# Designing a minibinder against a mycoplasma phosphoesterase

The target is a predicted phosphoesterase protein from [Mycoplasma] mobile, possibly a single domain of it.

Target sequence: MFHYFHKYLKLFSIIKIMETKKILIVARTYSNRKLLEEIIKKESPNFLIHAGNHEEEIGYMEKYFNQFVNGENDNFDTDLSKIFNVFNFSFHLESNLNLIKITRSNIEKYTSDLAIKSGSKFFIFSNSDEPSVKNEGTIFILNPGSIVKSVWNKFIGSYILVFINGESISVFLKNI

Starting binder: MAKLKDDDKKTSYQVTVYDNKDGKAKLKGKAEGELTDKEADELAQKYLKKTGANVIIEPAKKKK

Predicted structure:
């Protein structure tokens, strides 16, 4: 067994067939372009996702983000729910405008049920400034929080990185 | 305006490793450690080289 395992590791090393892909997921940027652009520069991601509450014009959003949704106080029309594939995984991006009616006590169950129904590998939403990450079954449920410190809720600012290499996934919830 | 943290600052991170056997994420292990963001970033990428493992790295929650 160990001999065969070593052989397979050497084969992967020689071929170098997989490149690590880096996805940056942010939300609740509230027009803070300087901080957002510093994060993008620092992280140098391959793909950018915004889960809403950006308070930017559509031109700015399309310049920086490969996928985004609008949330509260975002002033143009776009789809409120998006399903898309990137790096061989499916992503479901859900606007908080579809979550407004859900109570705080029910939001966890509602988002989990919606994620399972979607069948996507990643479910992304932003219902508050508080971030969270979890693995529900085979699905990653990701809430990046806000990049801006919240004095009211004592959150220091956050975003999510997703690293993908082939079928391997690492999720990193990072504080500002 | 919020600032990005210093590169040398250590954060208490929790690392959760999952094995995705049988179409379900099965908890394989948890660990906590004091890491810089660079060290945590390197750890996240190290786990990508292990077939069949998925990882979540996040700030550890303080006990109340």
């Amino acid at each position: 067994m160990f001999h065969y395992f070593h052989k397979y590791l050497k084969l992967f090393s020689i071929i170098k067939i997989m490149e690590t892909k880096k996805i940056l997921i942010v939300a609740r940027t509230y027009s803070n372009r300087k901080l957002l652009e510093e994060i993008i520069k620092k992280e140098s991601p391959n793909f950018l996702i915004h889960a809403g509450n950006h308070e930017e014009e559509i031109g700015y959003m399309e310049k920086y983000f490969n996928q985004f949704v609008n949330g509260e106080n975002d002033n143009f029309d776009t789809d409120l729910s998006k399903i898309f594939n990137v790096f061989n995984f499916s992503f479901h991006l859900e606007s908080n405008l579809n979550l407004i009616k859900i109570t705080r006590s029910n939001i966890e169950k509602y988002t989990s049920d919606l994620a399972i129904k979607s069948g996507s590998k990643f479910f992304i939403f932003s219902n508050s400034d508080e971030p969270s990450v979890k693995n529900e079954g085979t699905i990653f449920i990701l809430n990046p929080g806000s990049i801006v410190k919240s004095v009211w809720n004592k959150f220091i600012g956050s975003y999510i990185l997703v690293f993908i290499n082939g079928e391997s996934i690492s999720v990193f919830l990072k504080n500002i | 305006m919020a600032k990005l943290k210093d590169d040398d600052k250590k954060t208490s991170y929790q690392v959760t490793v999952y094995d995705n056997k049988d179409g379900k994420a099965k908890l394989k292990g948890k660990a906590e450690g004091e890491l810089t963001d660079k060290e945590a970033d390197e750890l996240a990428q190290k786990y990508l080289k292990k077939t069949g493992a998925n990882v979540i790295i996040e700030p550890a929650k303080k006990k109340k």

All structures and binding effects here are model predictions, not experimental findings.

## Trial 1: L4Y/Y13F

The binder's loop residue L4 rests against target L35, E38, K42 and I176, while Y13, in strand 1, touches target F172. With L4Y/Y13F, the design is less likely to bind, by the model, and the starting sequence remains the baseline.

F13 still meets F172, but Y4 reaches only target I39 and K42, and binder K5 loses I176. The aromatic ring may fit this patch less well than leucine.

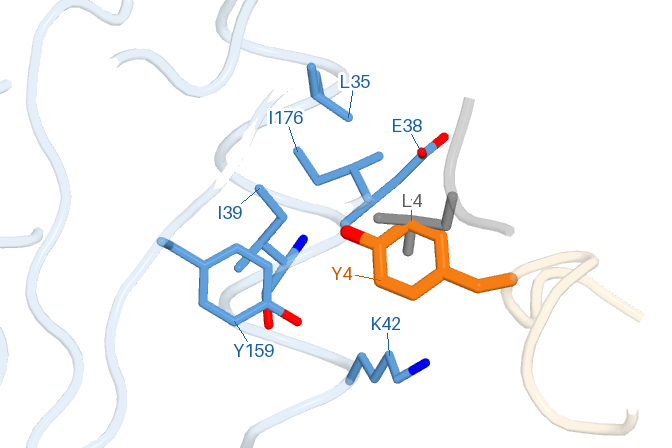
L4Y near target L35, I39, K42 and I176, with the old side chain gray, the new one orange and target residues blue. Throughout, dashed lines are the polar contacts of just the one model drawn; the text counts only contacts that most of the models share.

## Trial 2: A25L/I56E

Binder A25, in strand 2, forms a backbone hydrogen bond with target G137. I56, in strand 3, lies against target V133, K134 and F140. The model rates A25L/I56E far less likely to bind.

L25 adds contacts with target N135 and F140, while E56 loses K134 and binder Y18 loses N135. Placing a charge against the nonpolar V133 and F140 is plausibly costly, though leucine may contribute.

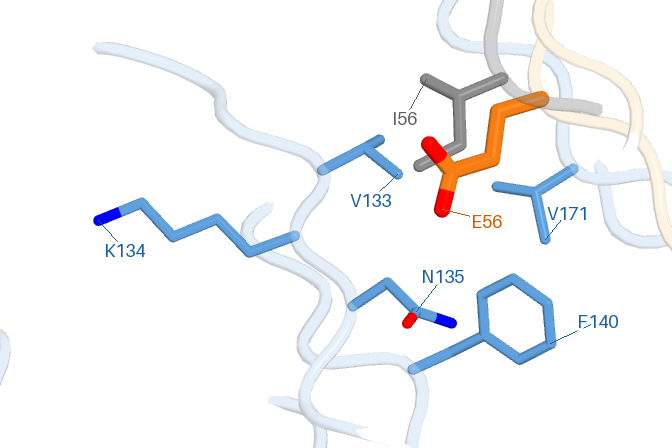
I56E beside target V133, K134 and F140.

## Trial 3: K5N/Y18N

The binder's loop residue K5 touches target N175 and I176, and Y18, in strand 1, leans on target N135. Predicted binding becomes less likely with K5N/Y18N.

N5 keeps only I176, and N18 hydrogen-bonds to N135. Two other hydrogen bonds disappear, from binder A25 to target G137 and from binder N54 to target I169. The tyrosine may help hold these strands in place.

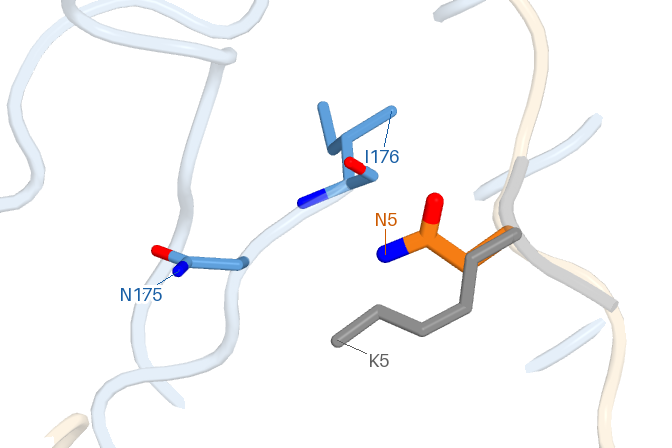
K5N beside target N175 and I176.

## Trial 4: D41K/I56T

D41, in the binder's helix, sits near the like-charged target E43, and I56 covers target V133, K134 and F140. D41K/I56T is less likely to bind, by the model.

The binder shifts, and its A44 loses target F163 and S170. K41 touches F163 but approaches target K22, apparently exchanging one repulsion for another. T56 loses K134 and offers less nonpolar surface.

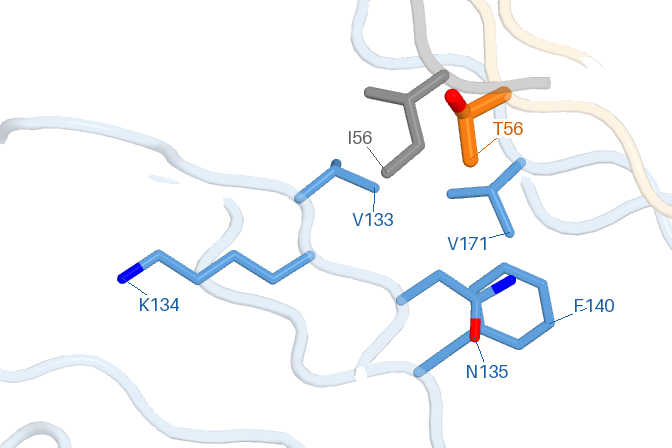
I56T beside target V133, K134 and F140.

## Trial 5: G29A/A53I

Binder G29, in strand 2, has no consistent target contact, and A53, in strand 3, only grazes target S168 and I169. The model finds G29A/A53I more likely to bind, and it becomes the baseline.

Contacts at both positions are unchanged and do not explain the gain. Alanine is less flexible than glycine and isoleucine favors strands, so the binder's own fold may be steadier.

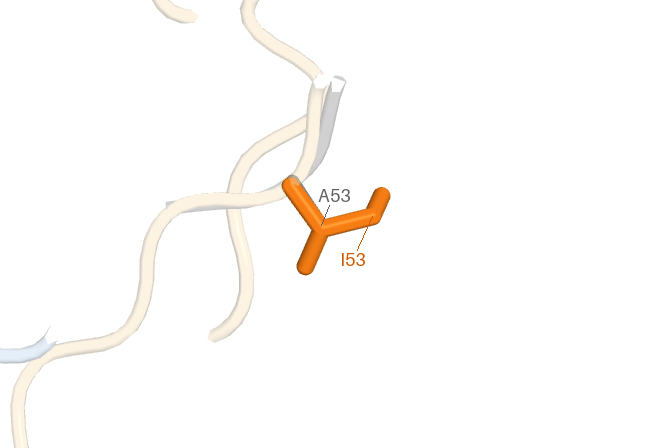
A53I, with no target residue close enough to draw.

## Trial 6: D7G/Y18A

In this baseline, the binder's loop residue D7 forms a salt bridge with target K42, and Y18 touches target N135. D7G/Y18A lowers the predicted likelihood of binding.

Neither replacement holds a target contact. The hydrogen bonds to target G137 and I169 that vanished in trial 3 go again, which suggests a supporting role for Y18. The lost salt bridge may also matter.

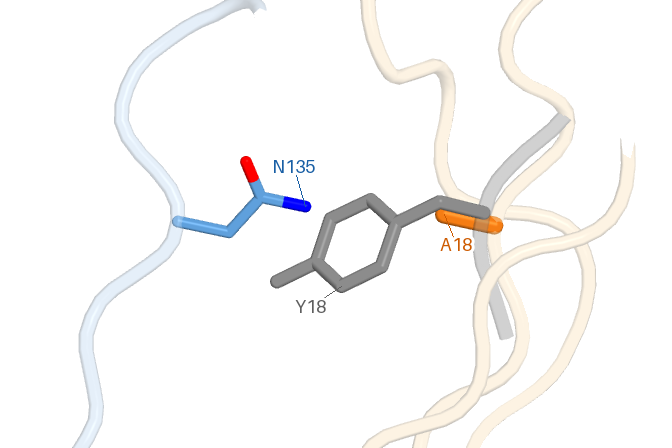
Y18A near target N135.

## Trial 7: V55F/E58K

Both positions lie in binder strand 3, where V55 pairs its backbone with target I169 and V171, and E58 touches target L173. By the model, V55F/E58K is less likely to bind.

The pairing survives, F55 adds target S170, and K58 hydrogen-bonds to the backbone of target V133. These gains do not explain the decline. Perhaps the strand is better served by a β-branched valine.

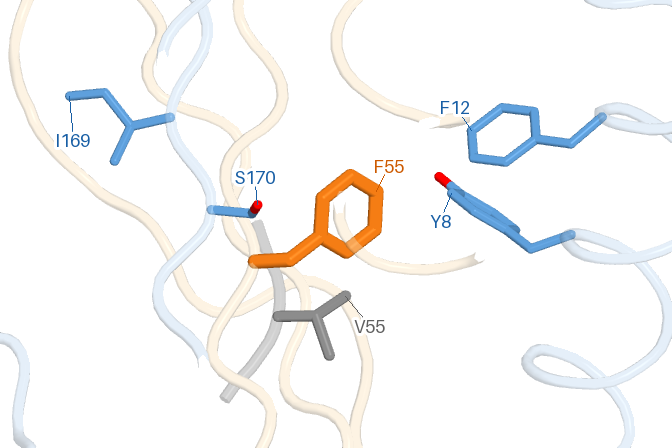
V55F with target Y8, F12, I169 and S170.

## Trial 8: K3R/D37M

The binder's loop residue K3 brushes target I176, while D37, in the helix, lies against target K174. K3R/D37M is far less likely to bind, according to the model.

The binder cannot be placed reliably, so there are no new contacts to interpret. Removing a negative charge beside K174 is a more plausible cause than the conservative change at position 3.

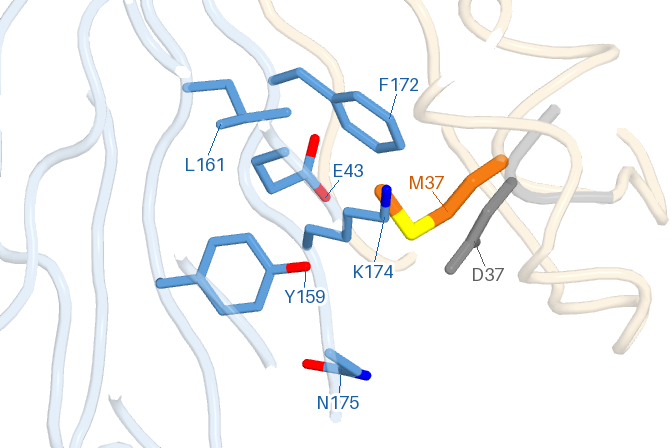
D37M, laid onto the baseline's pose, near target E43, F172 and K174.

## Trial 9: A40H/L48M

In the binder's helix, A40 touches target F172. L48 nestles among target T20, F163, I164, N165 and S168 through S170, with a backbone hydrogen bond to S168. With A40H/L48M, modelled binding is far less likely.

H40 still meets F172, and M48 keeps most neighbors but loses T20 and the hydrogen bond. Histidine may crowd a space suited to alanine, or flexible methionine may fill its site poorly.

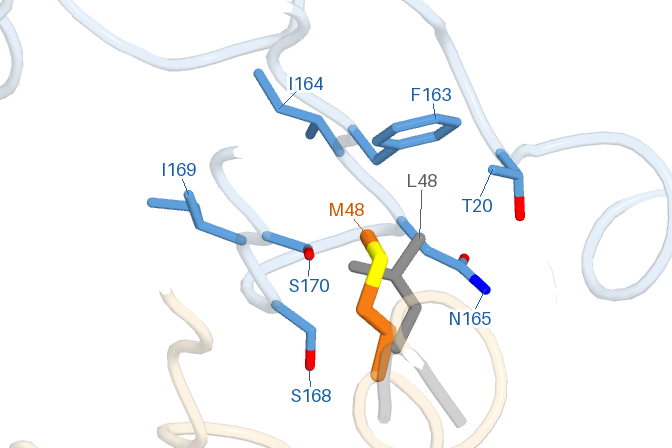
L48M among target T20, F163, I164 and S168.

## Trial 10: M1E/I57Y

Binder M1 makes no lasting target contact. I57, in strand 3, pairs with the backbone of target V171 and L173 and touches F172. The model judges M1E/I57Y far less likely to bind.

E1 stays free and Y57 retains these contacts, but binder A44 loses its hydrogen bond to target S170. The bulky ring may displace the helix.

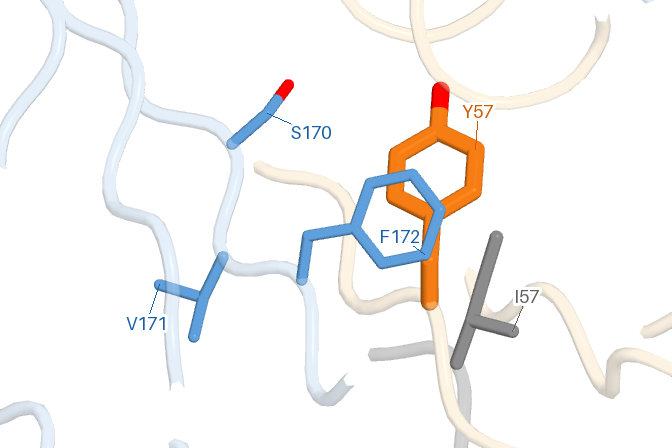
I57Y beside target S170, V171 and F172.

## Trial 11: L4Y/L48Y

Binder L4 covers target L35, E38, K42 and I176, and L48 occupies the site around target F163 and I169. L4Y/L48Y makes binding far less likely, by the model.

The binder moves, and Y4 loses steady contact. Y48 touches only target E167 and S168, hydrogen-bonding to E167. The drop exceeds that of trial 1, which also carried L4Y, suggesting that tyrosine is too large at position 48.

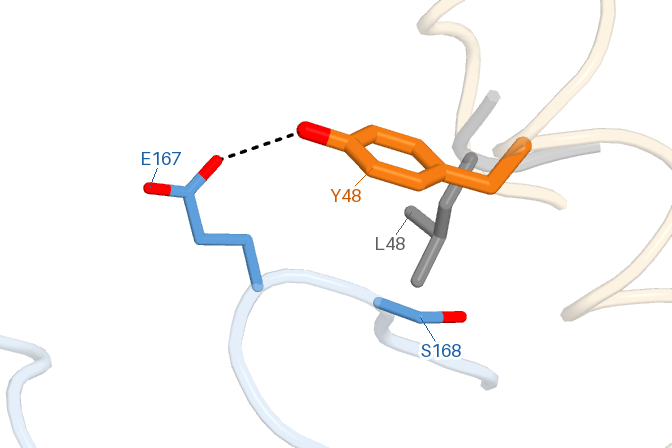
L48Y near target E167 and S168, with the old binder laid onto the new pose.

## Trial 12: D37Q/V55Q

Binder D37 touches target K174, and V55 pairs with target I169 and V171. For D37Q/V55Q, the model predicts a lower likelihood of binding.

Q55 keeps the pairing and hydrogen-bonds to target S170, but Q37 only skims target F172, K174 and N175. Losing the acid or the β-branched valine could outweigh the new bond.

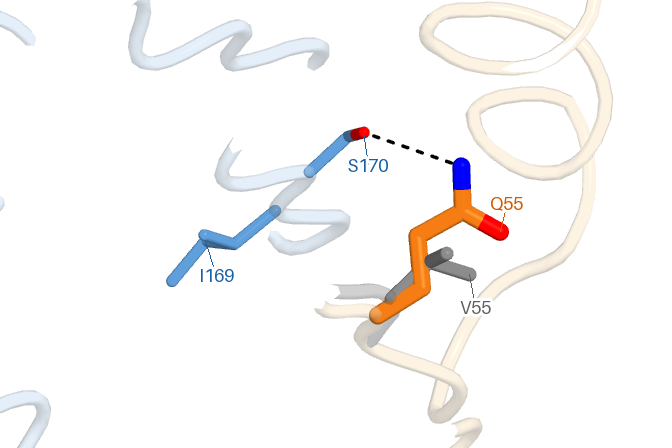
V55Q beside target I169 and S170.

## Trial 13: K5L/N54Q

Binder K5 hydrogen-bonds to the backbone of target N175 and touches I176. N54, in strand 3, touches target F140 and hydrogen-bonds to the I169 backbone. K5L/N54Q is about as likely to bind as the baseline, by the model, and is not kept.

L5 lies against target E38, I39, K42 and I176, while Q54 keeps F140 and bonds to target N135 instead. The exchanges seem to balance.

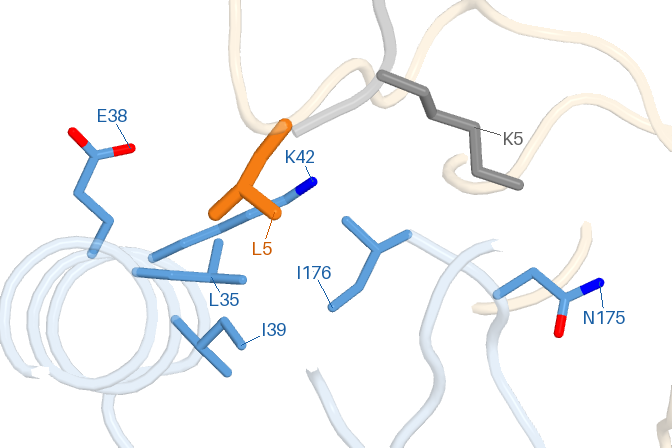
K5L among target E38, I39, K42 and I176.

## Trial 14: A25S/D41E

Binder A25 bonds to target G137 through its backbone, and D41 sits near target E43. By the model, A25S/D41E is more likely to bind, so it becomes the baseline.

S25 adds a hydrogen bond to target N135. E41 remains near E43 but forms a salt bridge with target K22 and touches F163 and F172, probably thanks to its extra methylene. Binder G23 also gains a backbone hydrogen bond to target K121. Either mutation could account for the improvement.

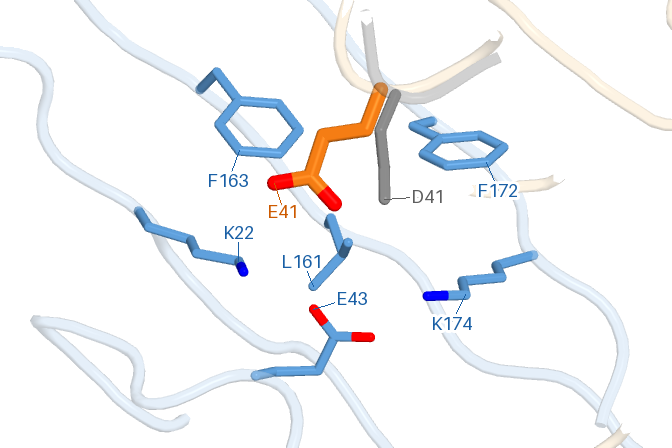
D41E among target K22, E43, F163 and F172.

## Trial 15: K5Y/S25Q

Binder K5 touches target N175 and I176, and S25 hydrogen-bonds to target N135 and G137. K5Y/S25Q leaves the predicted likelihood of binding about the same, and the baseline stands.

Y5 touches target K42 and I176 and hydrogen-bonds to Y159. Q25 keeps both partners and adds target F140. Binder L4 loses K42 and I56 loses target K134, possibly offsetting these gains.

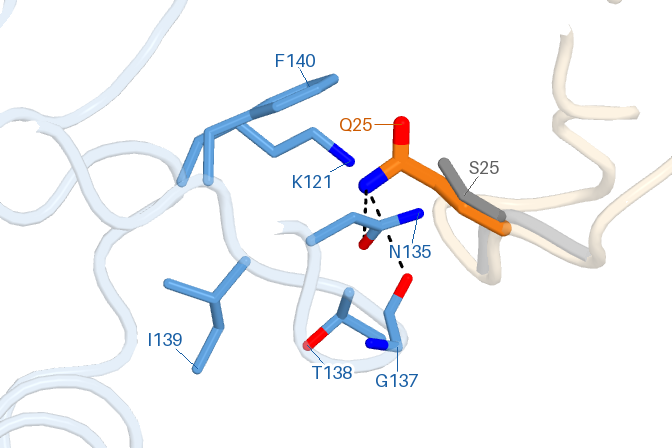
S25Q beside target N135, G137 and F140.

## Trial 16: K3R/L48V

Binder K3 grazes target I176, while L48 fills the site around target F163, I164 and I169. The model finds K3R/L48V about equally likely to bind, and neither mutation is retained.

R3 still only grazes I176. V48 keeps leucine's neighbors, with its backbone hydrogen bond moving from target S168 to S170, so a compact branched residue appears sufficient. The tolerance of K3R here points toward D37M as the problem in trial 8.

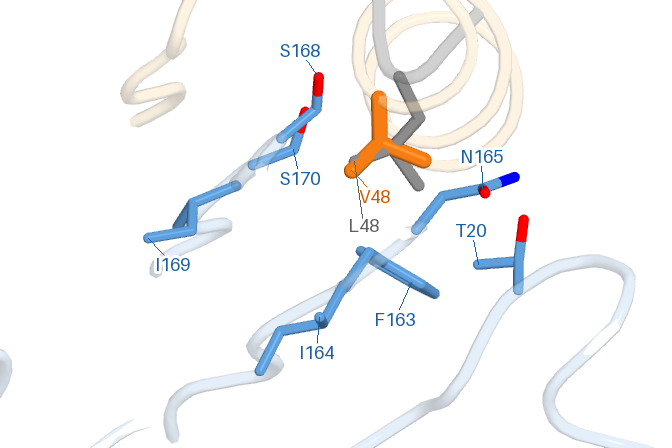
L48V among target F163, I164, I169 and S170.

## Trial 17: I53G/I57V

In binder strand 3, I53 lightly touches target S168 and I169, and I57 pairs with target V171 and L173 while touching F172. I53G/I57V is far less likely to bind, by the model.

G53 grazes only I169, and V57 preserves the old contacts. Farther away, binder G23 and K24 lose target K121 and T138. Glycine may loosen the strand, consistent with trial 5, although the smaller valine could share responsibility.

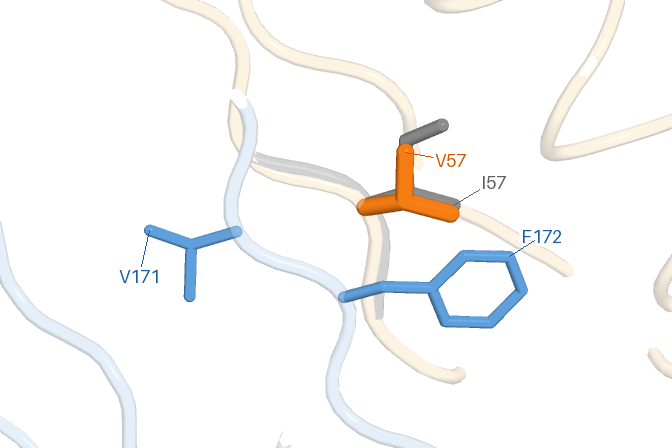
I57V beside target V171 and F172.

## Trial 18: E39L/K50Q

Binder E39, in the helix, has no regular target contact, and the loop residue K50 makes a backbone hydrogen bond to target S168. With E39L/K50Q, modelled binding is about as likely as before, and the baseline is unchanged.

L39 remains out of contact and Q50 only brushes S168, suggesting that this bond is dispensable.

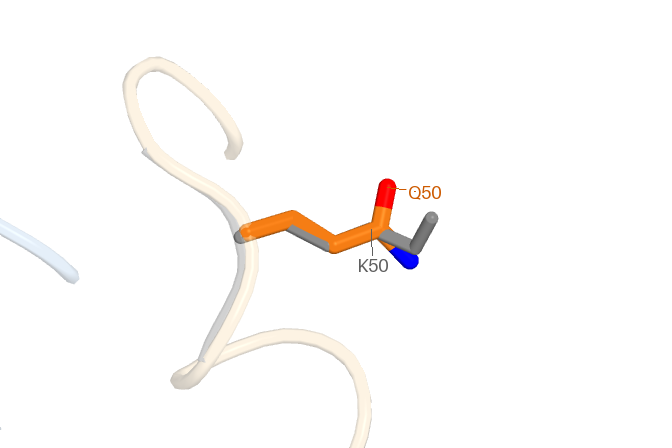
K50Q, with no target residue close enough to draw.

## What the target wants from a binder

The best design carries A25S/G29A/D41E/A53I, from trials 5 and 14. Its interface is confidently predicted, and by the model it is more likely to bind than the starting design.

Final binder: MAKLKDDDKKTSYQVTVYDNKDGKSKLKAKAEGELTDKEAEELAQKYLKKTGINVIIEPAKKKK

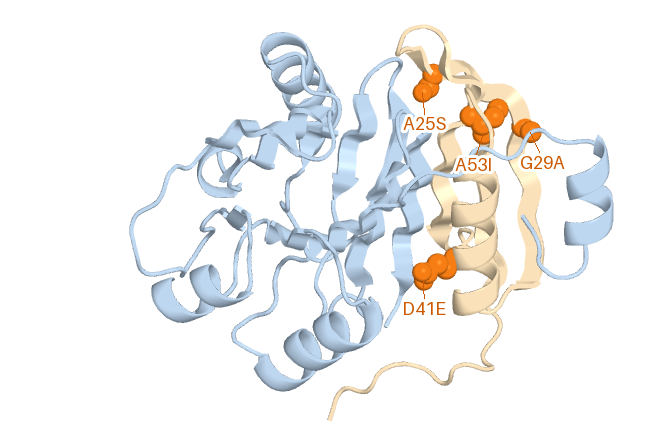
The final complex, with the target pale blue, the binder pale orange and side chains that differ from the start as orange spheres.

Because mutations come in pairs, individual preferences remain inferences. The predictions favor a binder strand that pairs with target I169, V171 and L173, with β-branched nonpolar residues at binder positions 53, 55, 56 and 57. I56 covers target V133 and F140, and I57 meets F172.

In the binder's helix, they favor a small residue at 40, leucine or valine at 48 beside target F163, aspartate at 37 beside target K174, and glutamate at 41 reaching target K22. Around the edges, they favor binder L4 against target L35 and I176, with Y18 and a polar residue at 25 beside target N135. Binder positions 3, 5, 39, 50 and 54 appear more tolerant.

The predictions argue against tyrosine at binder positions 4, 48 and 57, methionine at 48, polar or charged residues at 56, glycine at 53, and removing the acids at 37 and 41. Extra contacts alone do not reliably improve predicted binding, and support for the binder's own fold may matter as well.